The target is the ribonuclease VapC from Pseudomonadota, a member of a family of bacterial toxins that cleave RNA.

Target sequence, possibly a single domain: MAVFDTSAVLAILLGEPGGDTAAAQLIDSLVSTVNVIEVLTRLVDGGATVSKAEAFFLQLGLQVVDLDHHQAIDAAGLRAATRHRGLSLGDRACLALARREGLPVLTADRQWEGLDVGVDIRQIR

The site is largely helical and combines a hydrophobic patch with charged and polar side chains. The binder is a 66-residue miniprotein with two helices joined by a loop.

Starting binder: REFSREELEEAEREFDENYYRLRDRLAARGEGLSGEEYYELLKENIERFRAYMEALEEYQRRKRRQ

Computed backbone of the complex, before any changes:
Amino acid sequence: MAVFDTSAVLAILLGEPGGDTAAAQLIDSLVSTVNVIEVLTRLVDGGATVSKAEAFFLQLGLQVVDLDHHQAIDAAGLRAATRHRGLSLGDRACLALARREGLPVLTADRQWEGLDVGVDIRQIR
Amino acid sequence: REFSREELEEAEREFDENYYRLRDRLAARGEGLSGEEYYELLKENIERFRAYMEALEEYQRRKRRQ
């Protein structure tokens, strides 16, 4: 079980390096709705309709978790510890979900390496 | 090689048909799967999706240059 960030989901869907490693973790794994926005937007930018983008994403079987009030506060609190690495709003939402659930995060983003934010951060490539 | 509109539409139909078929197979099997077993059942459909997106992005890229 893990929380997937946007880069890990896209590595699966678009065949980027590390996608097979990430896909082995799909069962019982989670993704924040904030990261779903980013995934679907990438597919739409590539030309898919929103409906097709959603269908592609849903086949993965990830549990989609809404960003709630407590996660929003936690994500805001992560700003100081993550600003120097350039982590986005979606990255902090992903980390907030992982902190709430006590789960590792899967990512392809090297900017997350070495962050001390109480989350086990696992690189997929 | 440029993809025709007809080729892109056919790739889309093939993905749609396979997606629903494989989704139903996965629902029938669902219990007790490891993550690796789950991915193996999805892999063909994911590969078809990847091929479709590559074609779609290439079509849009060439269209923008014209």
């Amino acid at each position: 079980m893990a929380v997937f960030d946007t880069s890990a989901v896209l590595a699966i869907l678009l065949g980027e390096p590390g996608g097979d490693t990430a896909a082995a973790q799909l069962i019982d794994s989670l993704v924040s709705t904030v990261n779903v926005i980013e995934v679907l937007t990438r597919l739409v930018d590539g030309g898919a309709t929103v409906s097709k983008a959603e269908a592609f994403f849903l086949q993965l079987g990830l549990q989609v978790v809404d960003l709630d009030h407590h996660q929003a506060i936690d994500a805001a609190g992560l700003r100081a510890a993550t600003r120097h690495r350039g982590l986005s709003l979606g990255d902090r939402a992903c980390l907030a979900l992982a902190r709430r659930e006590g789960l590792p995060v899967l990512t392809a983003d090297r900017q997350w390496e070495g962050l001390d934010v109480g989350v086990d951060i696992r690189q997929i490539r | 090689r440029e993809f025709s509109r007809e080729e892109l539409e056919e790739a889309e139909r093939e993905f749609d048909e396979n997606y629903y078929r494989l989704r139903d197979r996965l629902a029938a099997r669902g219990e007790g799967l490891s993550g690796e077993e789950y991915y193996e059942l999805l892999k063909e459909n994911i590969e078809r999706f990847r091929a479709y997106m590559e074609a779609l992005e290439e079509y849009q890229r060439r269209k923008r240059r014209q």

All structures and effects on binding described here come from a prediction model, not from laboratory measurement.

At the outset, the binder's first helix faces target Lys52, Phe56 and Gln59, while its second stretches from target Ile27, past Leu13, Leu14 and Leu43, to Gly47. Each variant is built on the incumbent, the best design so far, and compared with it. Substituted residues always belong to the binder, and the residues they contact belong to the target.

## Variant 1

This variant has asparagine in place of Glu12, serine in place of Asp16 and methionine in place of Leu56. Both acids form salt bridges with target Lys52, and the leucine rests on Gly47 and Ala48. It underperforms in silico, with no reliable placement on the target. Removing both charge partners of Lys52 is a plausible cause, though the methionine may contribute.

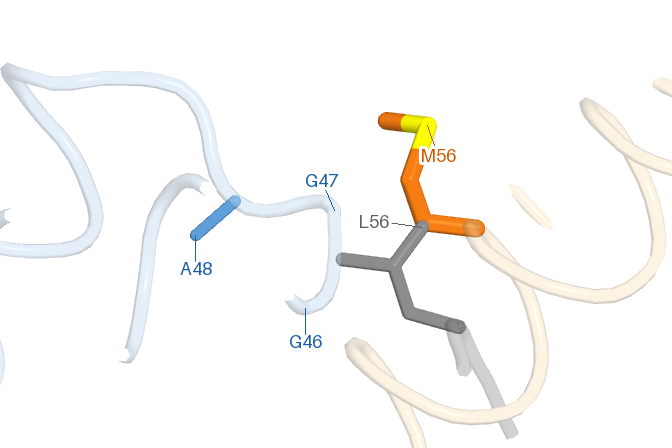
Methionine (orange) in place of Leu56 (gray), beside target Gly46, Gly47 and Ala48 (blue). Each close-up shows one of several predicted models, with close polar atoms joined by dashes; the text counts only contacts that most of the models share.

## Variant 2

Tyrosine goes in place of Asp16, a partner of target Lys52, and arginine in place of Leu33, a loop residue that grazes Ile27. Methionine again stands in place of Leu56, over Gly47 and Ala48. The result is inferior by the score, and its position is uncertain. Variants 1 and 2 both lose Asp16 and Leu56, so either loss could be responsible.

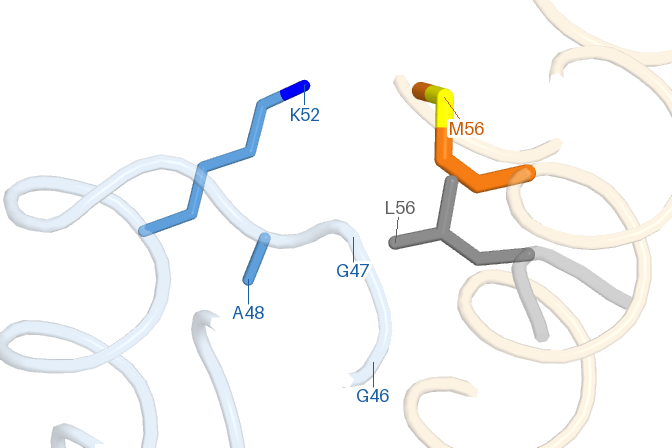
Methionine in place of Leu56, with target Gly46, Gly47, Ala48 and Lys52.

## Variant 3

Histidine appears in place of both Ile46 and Arg50 on the second helix. The isoleucine lightly touches target Ile12, Gln59 and Leu60; the arginine hydrogen-bonds to the Ile12 backbone and lies against Leu14 and Gly15. The pair underperforms in silico and yields no trustworthy complex. Histidine may be too short to replace the arginine and too polar to replace the isoleucine.

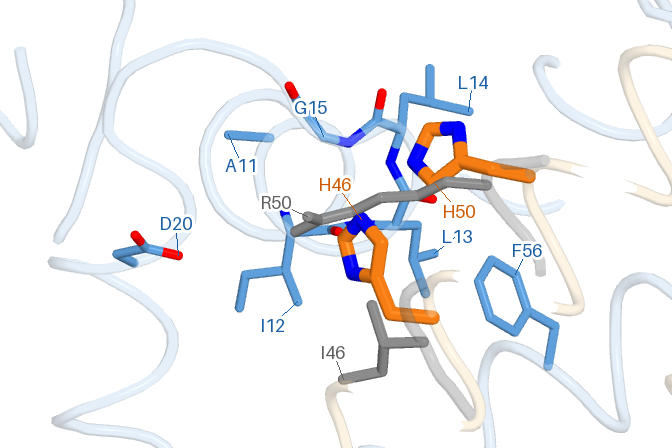
Histidines in place of Ile46 and Arg50, near target Ile12, Leu14, Gly15 and Asp20.

## Variant 4

Here histidine is in place of Tyr38, which packs against target Leu26, Ile27 and Leu60 and hydrogen-bonds to the Leu60 backbone. Phenylalanine is in place of Met53, which covers Leu14, Leu43 and Gly46. The variant outperforms in silico and becomes the incumbent.

His38 keeps only Ile27, while Phe53 retains the methionine's partners and adds Arg42. Binder Phe49 loses Leu13. A rigid ring may fill the hydrophobic patch better than methionine, but neither substitution is tested alone.

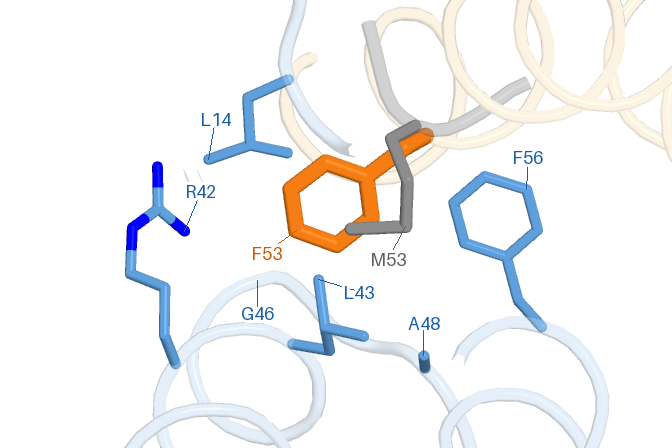
Phenylalanine in place of Met53, among target Leu14, Arg42, Leu43 and Gly46.

## Variant 5

The only substitution is alanine in place of Leu22, a first-helix residue that brushes target Gln59. The score is essentially level, and the incumbent stays. Alanine brushes Gln59 too, suggesting that the larger side chain adds little in this design.

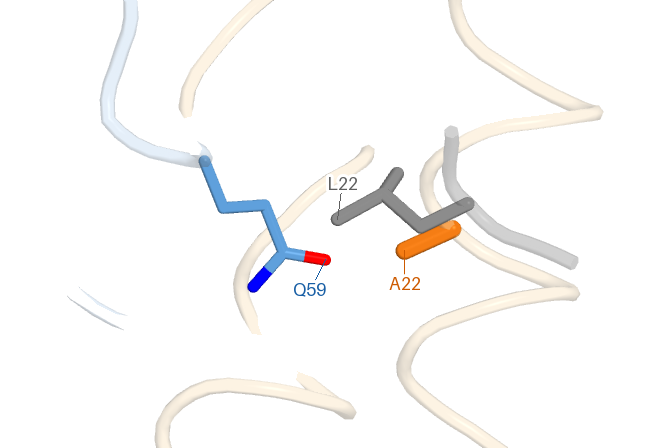
Alanine in place of Leu22, near target Gln59.

## Variant 6

This variant puts leucine in place of Arg5, alanine in place of Arg29 and lysine in place of Glu54. None of the three has a lasting contact with the target. It is superior by the score, and all three are carried forward.

The new residues also stay clear of the target. Elsewhere, binder Phe15 gains Gln59, Tyr39 gains Ala24 and Phe49 regains Leu13, while Tyr19 loses Ala55 and Tyr52 loses Lys52. The effect is presumably indirect, and the contacts do not explain it.

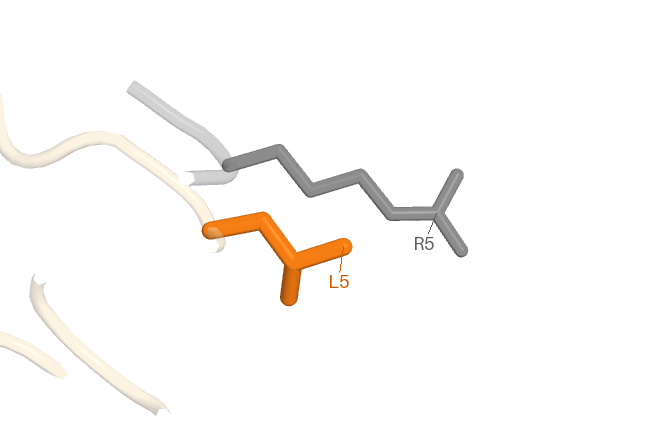
Leucine in place of Arg5, with no target residue close enough to draw.

## Variant 7

Leucine is tried in place of Ile46, which now packs against target Ile12 and Leu60. It performs about equally in silico and is not kept. Leu46 holds only Ile12, amid small gains and losses elsewhere. The position appears to accept either aliphatic shape.

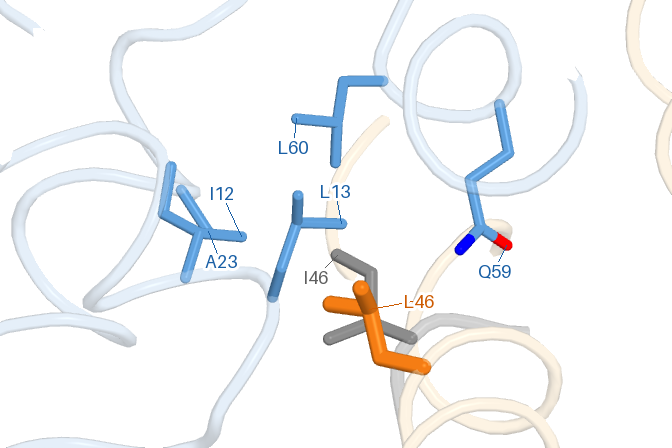
Leucine in place of Ile46, near target Ile12 and Leu60.

## Variant 8

Alanine goes in place of Asn45, a second-helix residue hydrogen-bonded to target Gln59. This variant outperforms by a wide margin in silico and takes over as incumbent.

Ala45 packs against target Phe56. Binder Tyr19 now hydrogen-bonds to Gln59 through its backbone and regains Ala55, and Tyr52 returns to Lys52, although some packing is lost elsewhere. A small, helix-favoring side chain probably lets the binder settle around Phe56 and Gln59. A hydrogen bond can be worth giving up, since polar groups must shed water to form it.

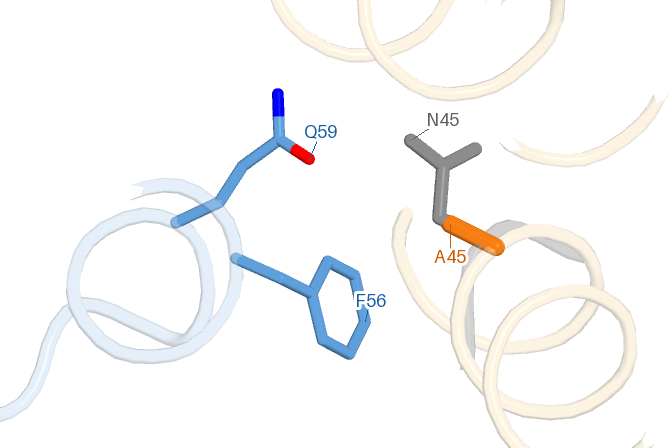
Alanine in place of Asn45, beside target Phe56 and Gln59.

## Variant 9

The substitutions are glutamine in place of Leu22, now packed against target Gln59, and asparagine in place of Leu42, which skims Leu26, Gln59 and Leu60. The variant is far inferior by the score. Both amides make only glancing contact, and binder Tyr19 loses its backbone bond to Gln59. Since alanine was tolerated at 22 earlier, added polarity or the loss of Leu42 seems likelier to matter than the loss of Leu22 itself.

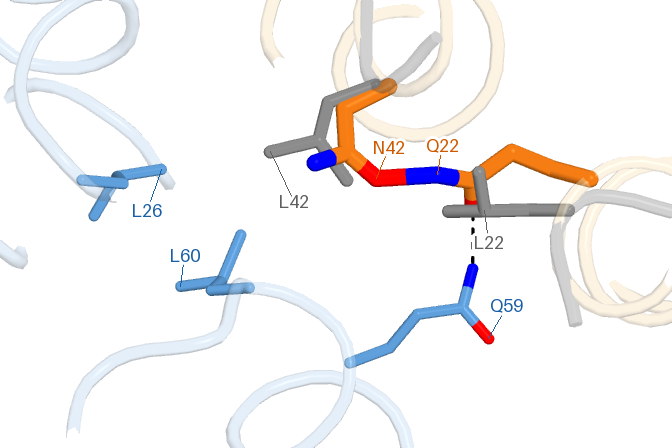
Asparagine in place of Leu42 and glutamine in place of Leu22, near target Leu26, Gln59 and Leu60.

## Variant 10

Aspartate is in place of Glu12, which pairs with target Lys52; isoleucine in place of Leu33, which grazes Ile27; and lysine in place of Tyr39, which covers Ala23 and Ala24. Together they underperform badly in silico.

Asp12 keeps the salt bridge, Ile33 makes no stable contact, and Lys39 leaves the alanines for Ile27. Binder Ala45 also loses Phe56, and Arg50 loses Leu14. The missing ring is a reasonable suspect, as a flat side chain suits a shallow surface of alanines.

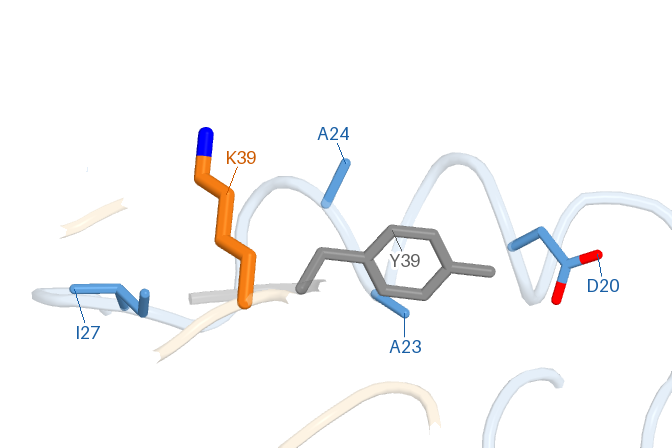
Lysine in place of Tyr39, with target Asp20, Ala23, Ala24 and Ile27.

## Variant 11

This variant has only asparagine in place of Gln60, which lies late in the second helix and barely reaches target Asp45, Gly46 and Gly47. By the score it is greatly inferior.

Asn60 gains a hydrogen bond to the Gly46 backbone, but binder Ala45 loses Phe56, and Tyr19 loses Ala55 and its bond to Gln59. In this background, the shorter side chain may make its bond at the expense of the fit further along.

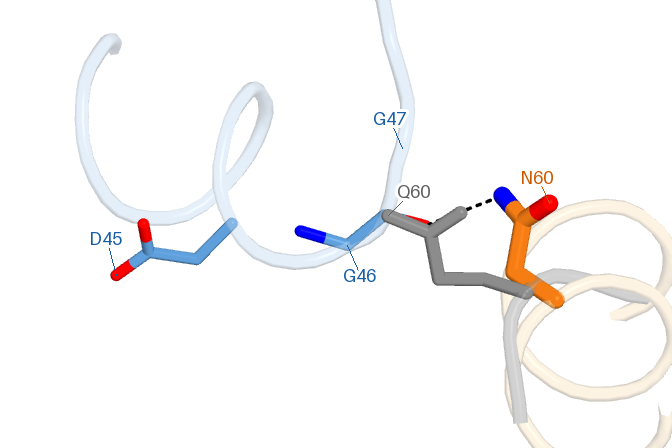
Asparagine in place of Gln60, beside target Asp45, Gly46 and Gly47.

## Variant 12

Valine goes in place of Phe49, which sits among target Leu13, Leu43 and Phe56. Phenylalanine goes in place of Leu56, over Gly47 and Ala48, and leucine in place of Glu57, which bridges to Arg42 and touches Gly46. The variant underperforms severely in silico, and no dependable binding mode emerges. Valine probably leaves the central patch underfilled, though the other substitutions may share the blame.

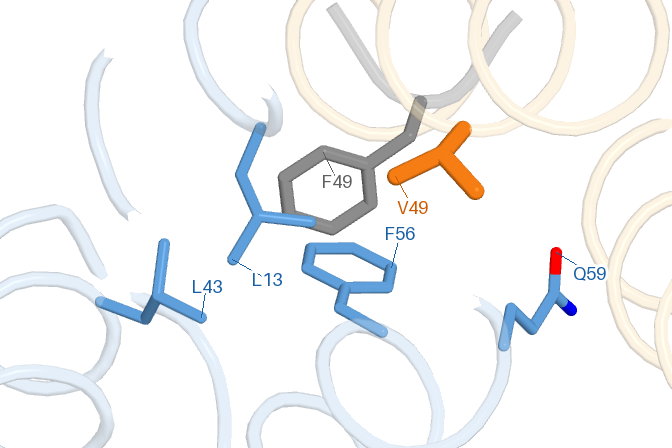
Valine in place of Phe49, among target Leu13, Leu43, Phe56 and Gln59.

## Variant 13

Glutamate is in place of Arg50, which contacts target Ile12, Leu14 and Gly15 and by now forms a salt bridge with Asp20. Leucine is in place of Phe53, which covers Leu14, Leu43 and Gly46. The outcome is far inferior by the score.

The binder shifts, leaving Glu50 just touching Leu14 and Leu53 against Ala48. Reversing the charge near Asp20 and shrinking the hydrophobic side chain likely weaken neighboring anchors at once.

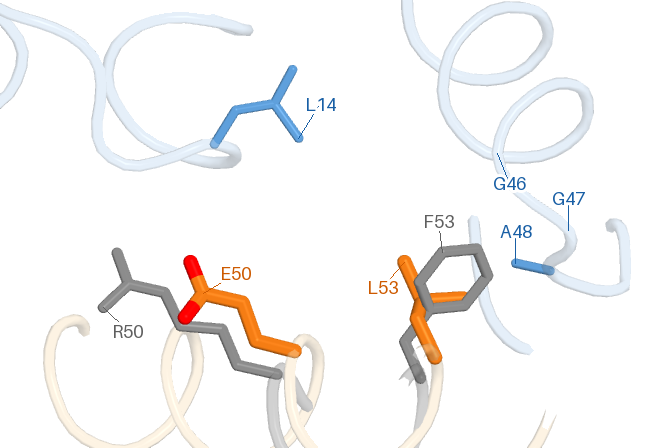
Glutamate in place of Arg50 and leucine in place of Phe53, with the old binder laid onto the new pose, near target Leu14, Gly46 and Ala48.

## Variant 14

This one carries threonine in place of Ala45, against target Phe56; tryptophan in place of Phe49, among Leu13, Leu43 and Phe56; and tyrosine in place of Glu57, the partner of Arg42. It roughly ties in silico, so the incumbent remains.

Thr45 keeps Phe56, and Trp49 preserves the ring's packing while hydrogen-bonding to the Leu13 backbone. Tyr57 merely grazes Gly46. There seems to be room for a larger aromatic at 49, and the Arg42 bridge is either dispensable or compensated.

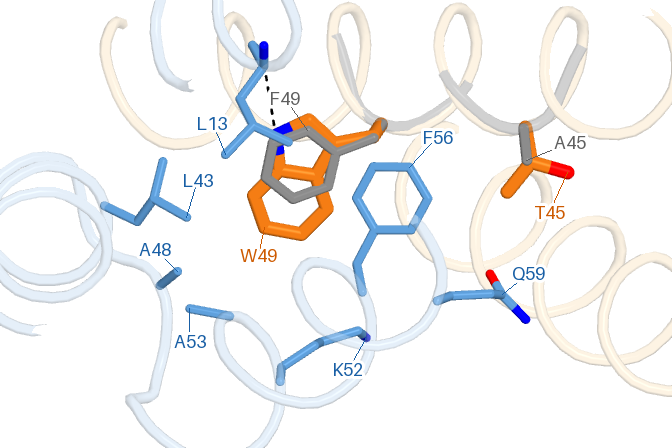
Tryptophan in place of Phe49 and threonine in place of Ala45, near target Leu13, Leu43 and Phe56.

## Variant 15

Methionine stands in place of Ala45, against target Phe56, with leucine in place of both Glu57, which pairs with Arg42, and Arg64, which hydrogen-bonds to the Asp45 backbone. The combination strongly underperforms in silico.

Met45 lies on Gln59 instead of Phe56, and binder Tyr19 loses its bond to Gln59. Leu57 keeps only Gly46, and Leu64 is out of contact. Methionine may crowd a space that accepts alanine or threonine, but the lost polar contacts could also count.

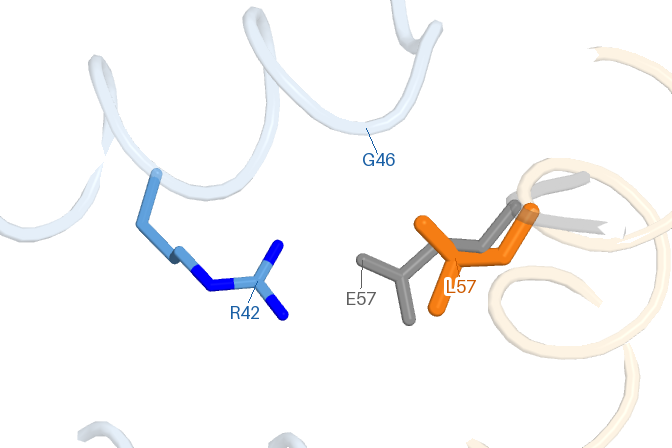
Leucine in place of Glu57, beside target Arg42 and Gly46.

## Variant 16

This variant combines alanine in place of Leu22, which packs against target Gln59; proline in place of Gly35, which skims Ala24 and Ile27; and asparagine in place of Gln60, which lightly touches Asp45, Gly46 and Gly47. It is superior by the score and becomes the incumbent.

Ala22 only brushes Gln59, Pro35 packs against Ile27, and Asn60 again bonds to the Gly46 backbone, now without the losses of variant 11. Binder Leu42 gains Gln59 and Ile46 gains Phe56. Proline may stiffen the start of the second helix, but its share is not isolated. Asn60, harmful alone, evidently depends on its context.

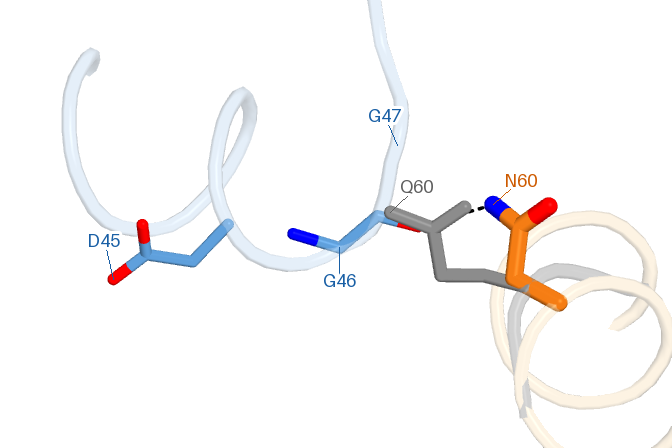
Asparagine in place of Gln60, with target Asp45, Gly46 and Gly47.

## Variant 17

Glycine goes in place of Arg23, which grazes target Gln59, and alanine in place of Asp24, which has no steady partner. Alanine also goes in place of Tyr39, which hydrogen-bonds to Asp20 and covers Ala23 and Ala24. In silico, the variant underperforms heavily.

Ala39 cannot reach the target, binder Pro35 and His38 lose Ile27, and Leu42 loses Gln59. As in variant 10, the tyrosine's removal may be to blame, although glycine could also loosen the first helix.

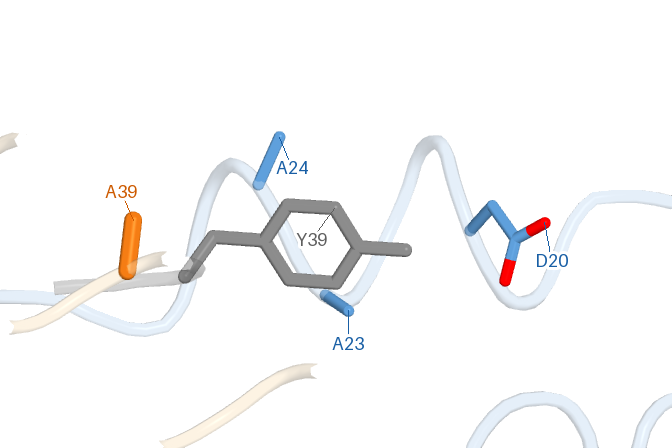
Alanine in place of Tyr39, opposite target Asp20, Ala23 and Ala24.

## Variant 18

Leucine is in place of Tyr19, which contacts target Ala55, Phe56 and Gln59. Tyrosine is in place of both Arg50, which engages Ile12, Leu14, Gly15 and Asp20, and Leu56, which spans Gly46 to Ala48. The design is much inferior by the score, with no credible docking position. With three well-connected residues changed, the cause is unclear, though tyrosine cannot supply arginine's charge.

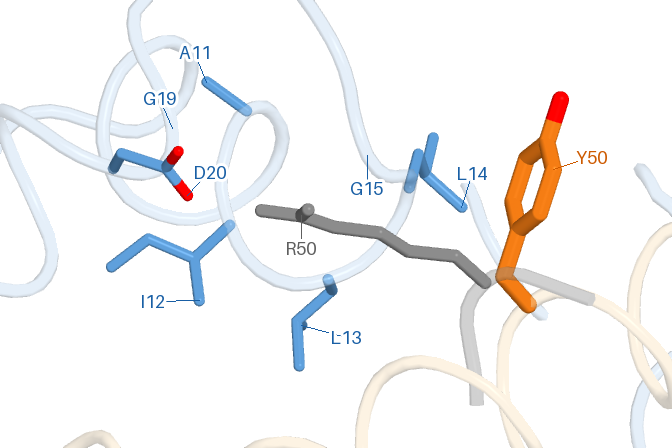
Tyrosine in place of Arg50, near target Ile12, Leu14, Gly15 and Asp20.

## Variant 19

Here lysine is in place of Glu12, which bridges to target Lys52; glutamate in place of Ala22, which brushes Gln59; and phenylalanine in place of Tyr52, which packs against Lys52. The variant underperforms by a large margin in silico.

Lys12 brings a positive charge close to target Lys52, while Glu22 and Phe52 make no lasting contact. Binder Tyr19 and Tyr39 lose their hydrogen bonds to Gln59 and Asp20. Turning attraction into repulsion probably contributes.

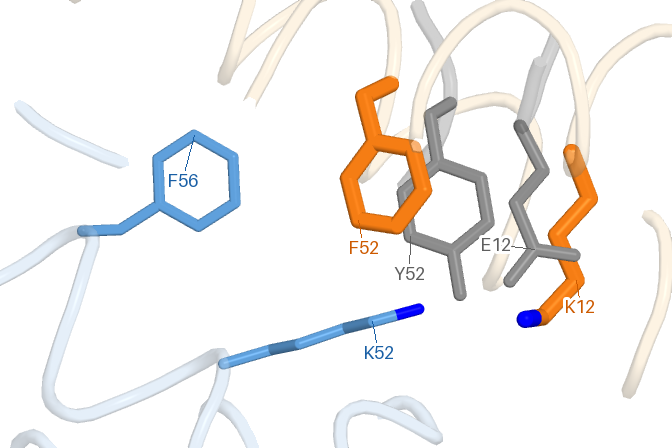
Lysine in place of Glu12 and phenylalanine in place of Tyr52, with the old binder laid onto the new pose, near target Lys52 and Phe56.

## The resulting design

The best design is variant 16, which also inherits the substitutions of variants 4, 6 and 8. It far outperforms the starting binder in silico, and its interface is predicted with confidence.

Final binder: REFSLEELEEAEREFDENYYRARDRLAAAGEGLSPEEHYELLKEAIERFRAYFKALEEYNRRKRRQ

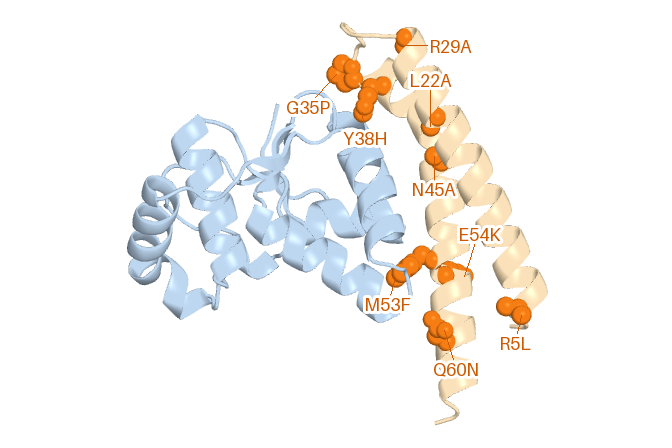
The final complex, with the target pale blue, the binder pale orange and side chains that differ from the start as orange spheres.

## What the target wants

The predictions favor a hydrophobic center on the binder's second helix: aromatics at 49 and 53 over target Leu13, Leu14, Leu43 and Phe56, supported by Leu42, isoleucine or leucine at 46, and Leu56. The clearest single gain is alanine at 45, against target Phe56. On the first helix, binder Phe15 and Tyr19 also cover Phe56, and the Tyr19 backbone bond to Gln59 disappears in several much inferior variants.

Around this center, the predictions favor acids at binder positions 12 and 16 for target Lys52, arginine at 50 for the Ile12 backbone and Asp20, and tyrosine at 39 over Ala23 and Ala24. Binder Pro35 and His38 meet Ile27, while Asn60 is favored only in the company of Ala22 and Pro35.

They disfavor designs that reverse the charge at 12 or 50, shrink the rings at 39, 49 or 53, make 42 polar or put a long side chain at 45. Most of these warnings come from combined substitutions, so each is an inference about predicted binding.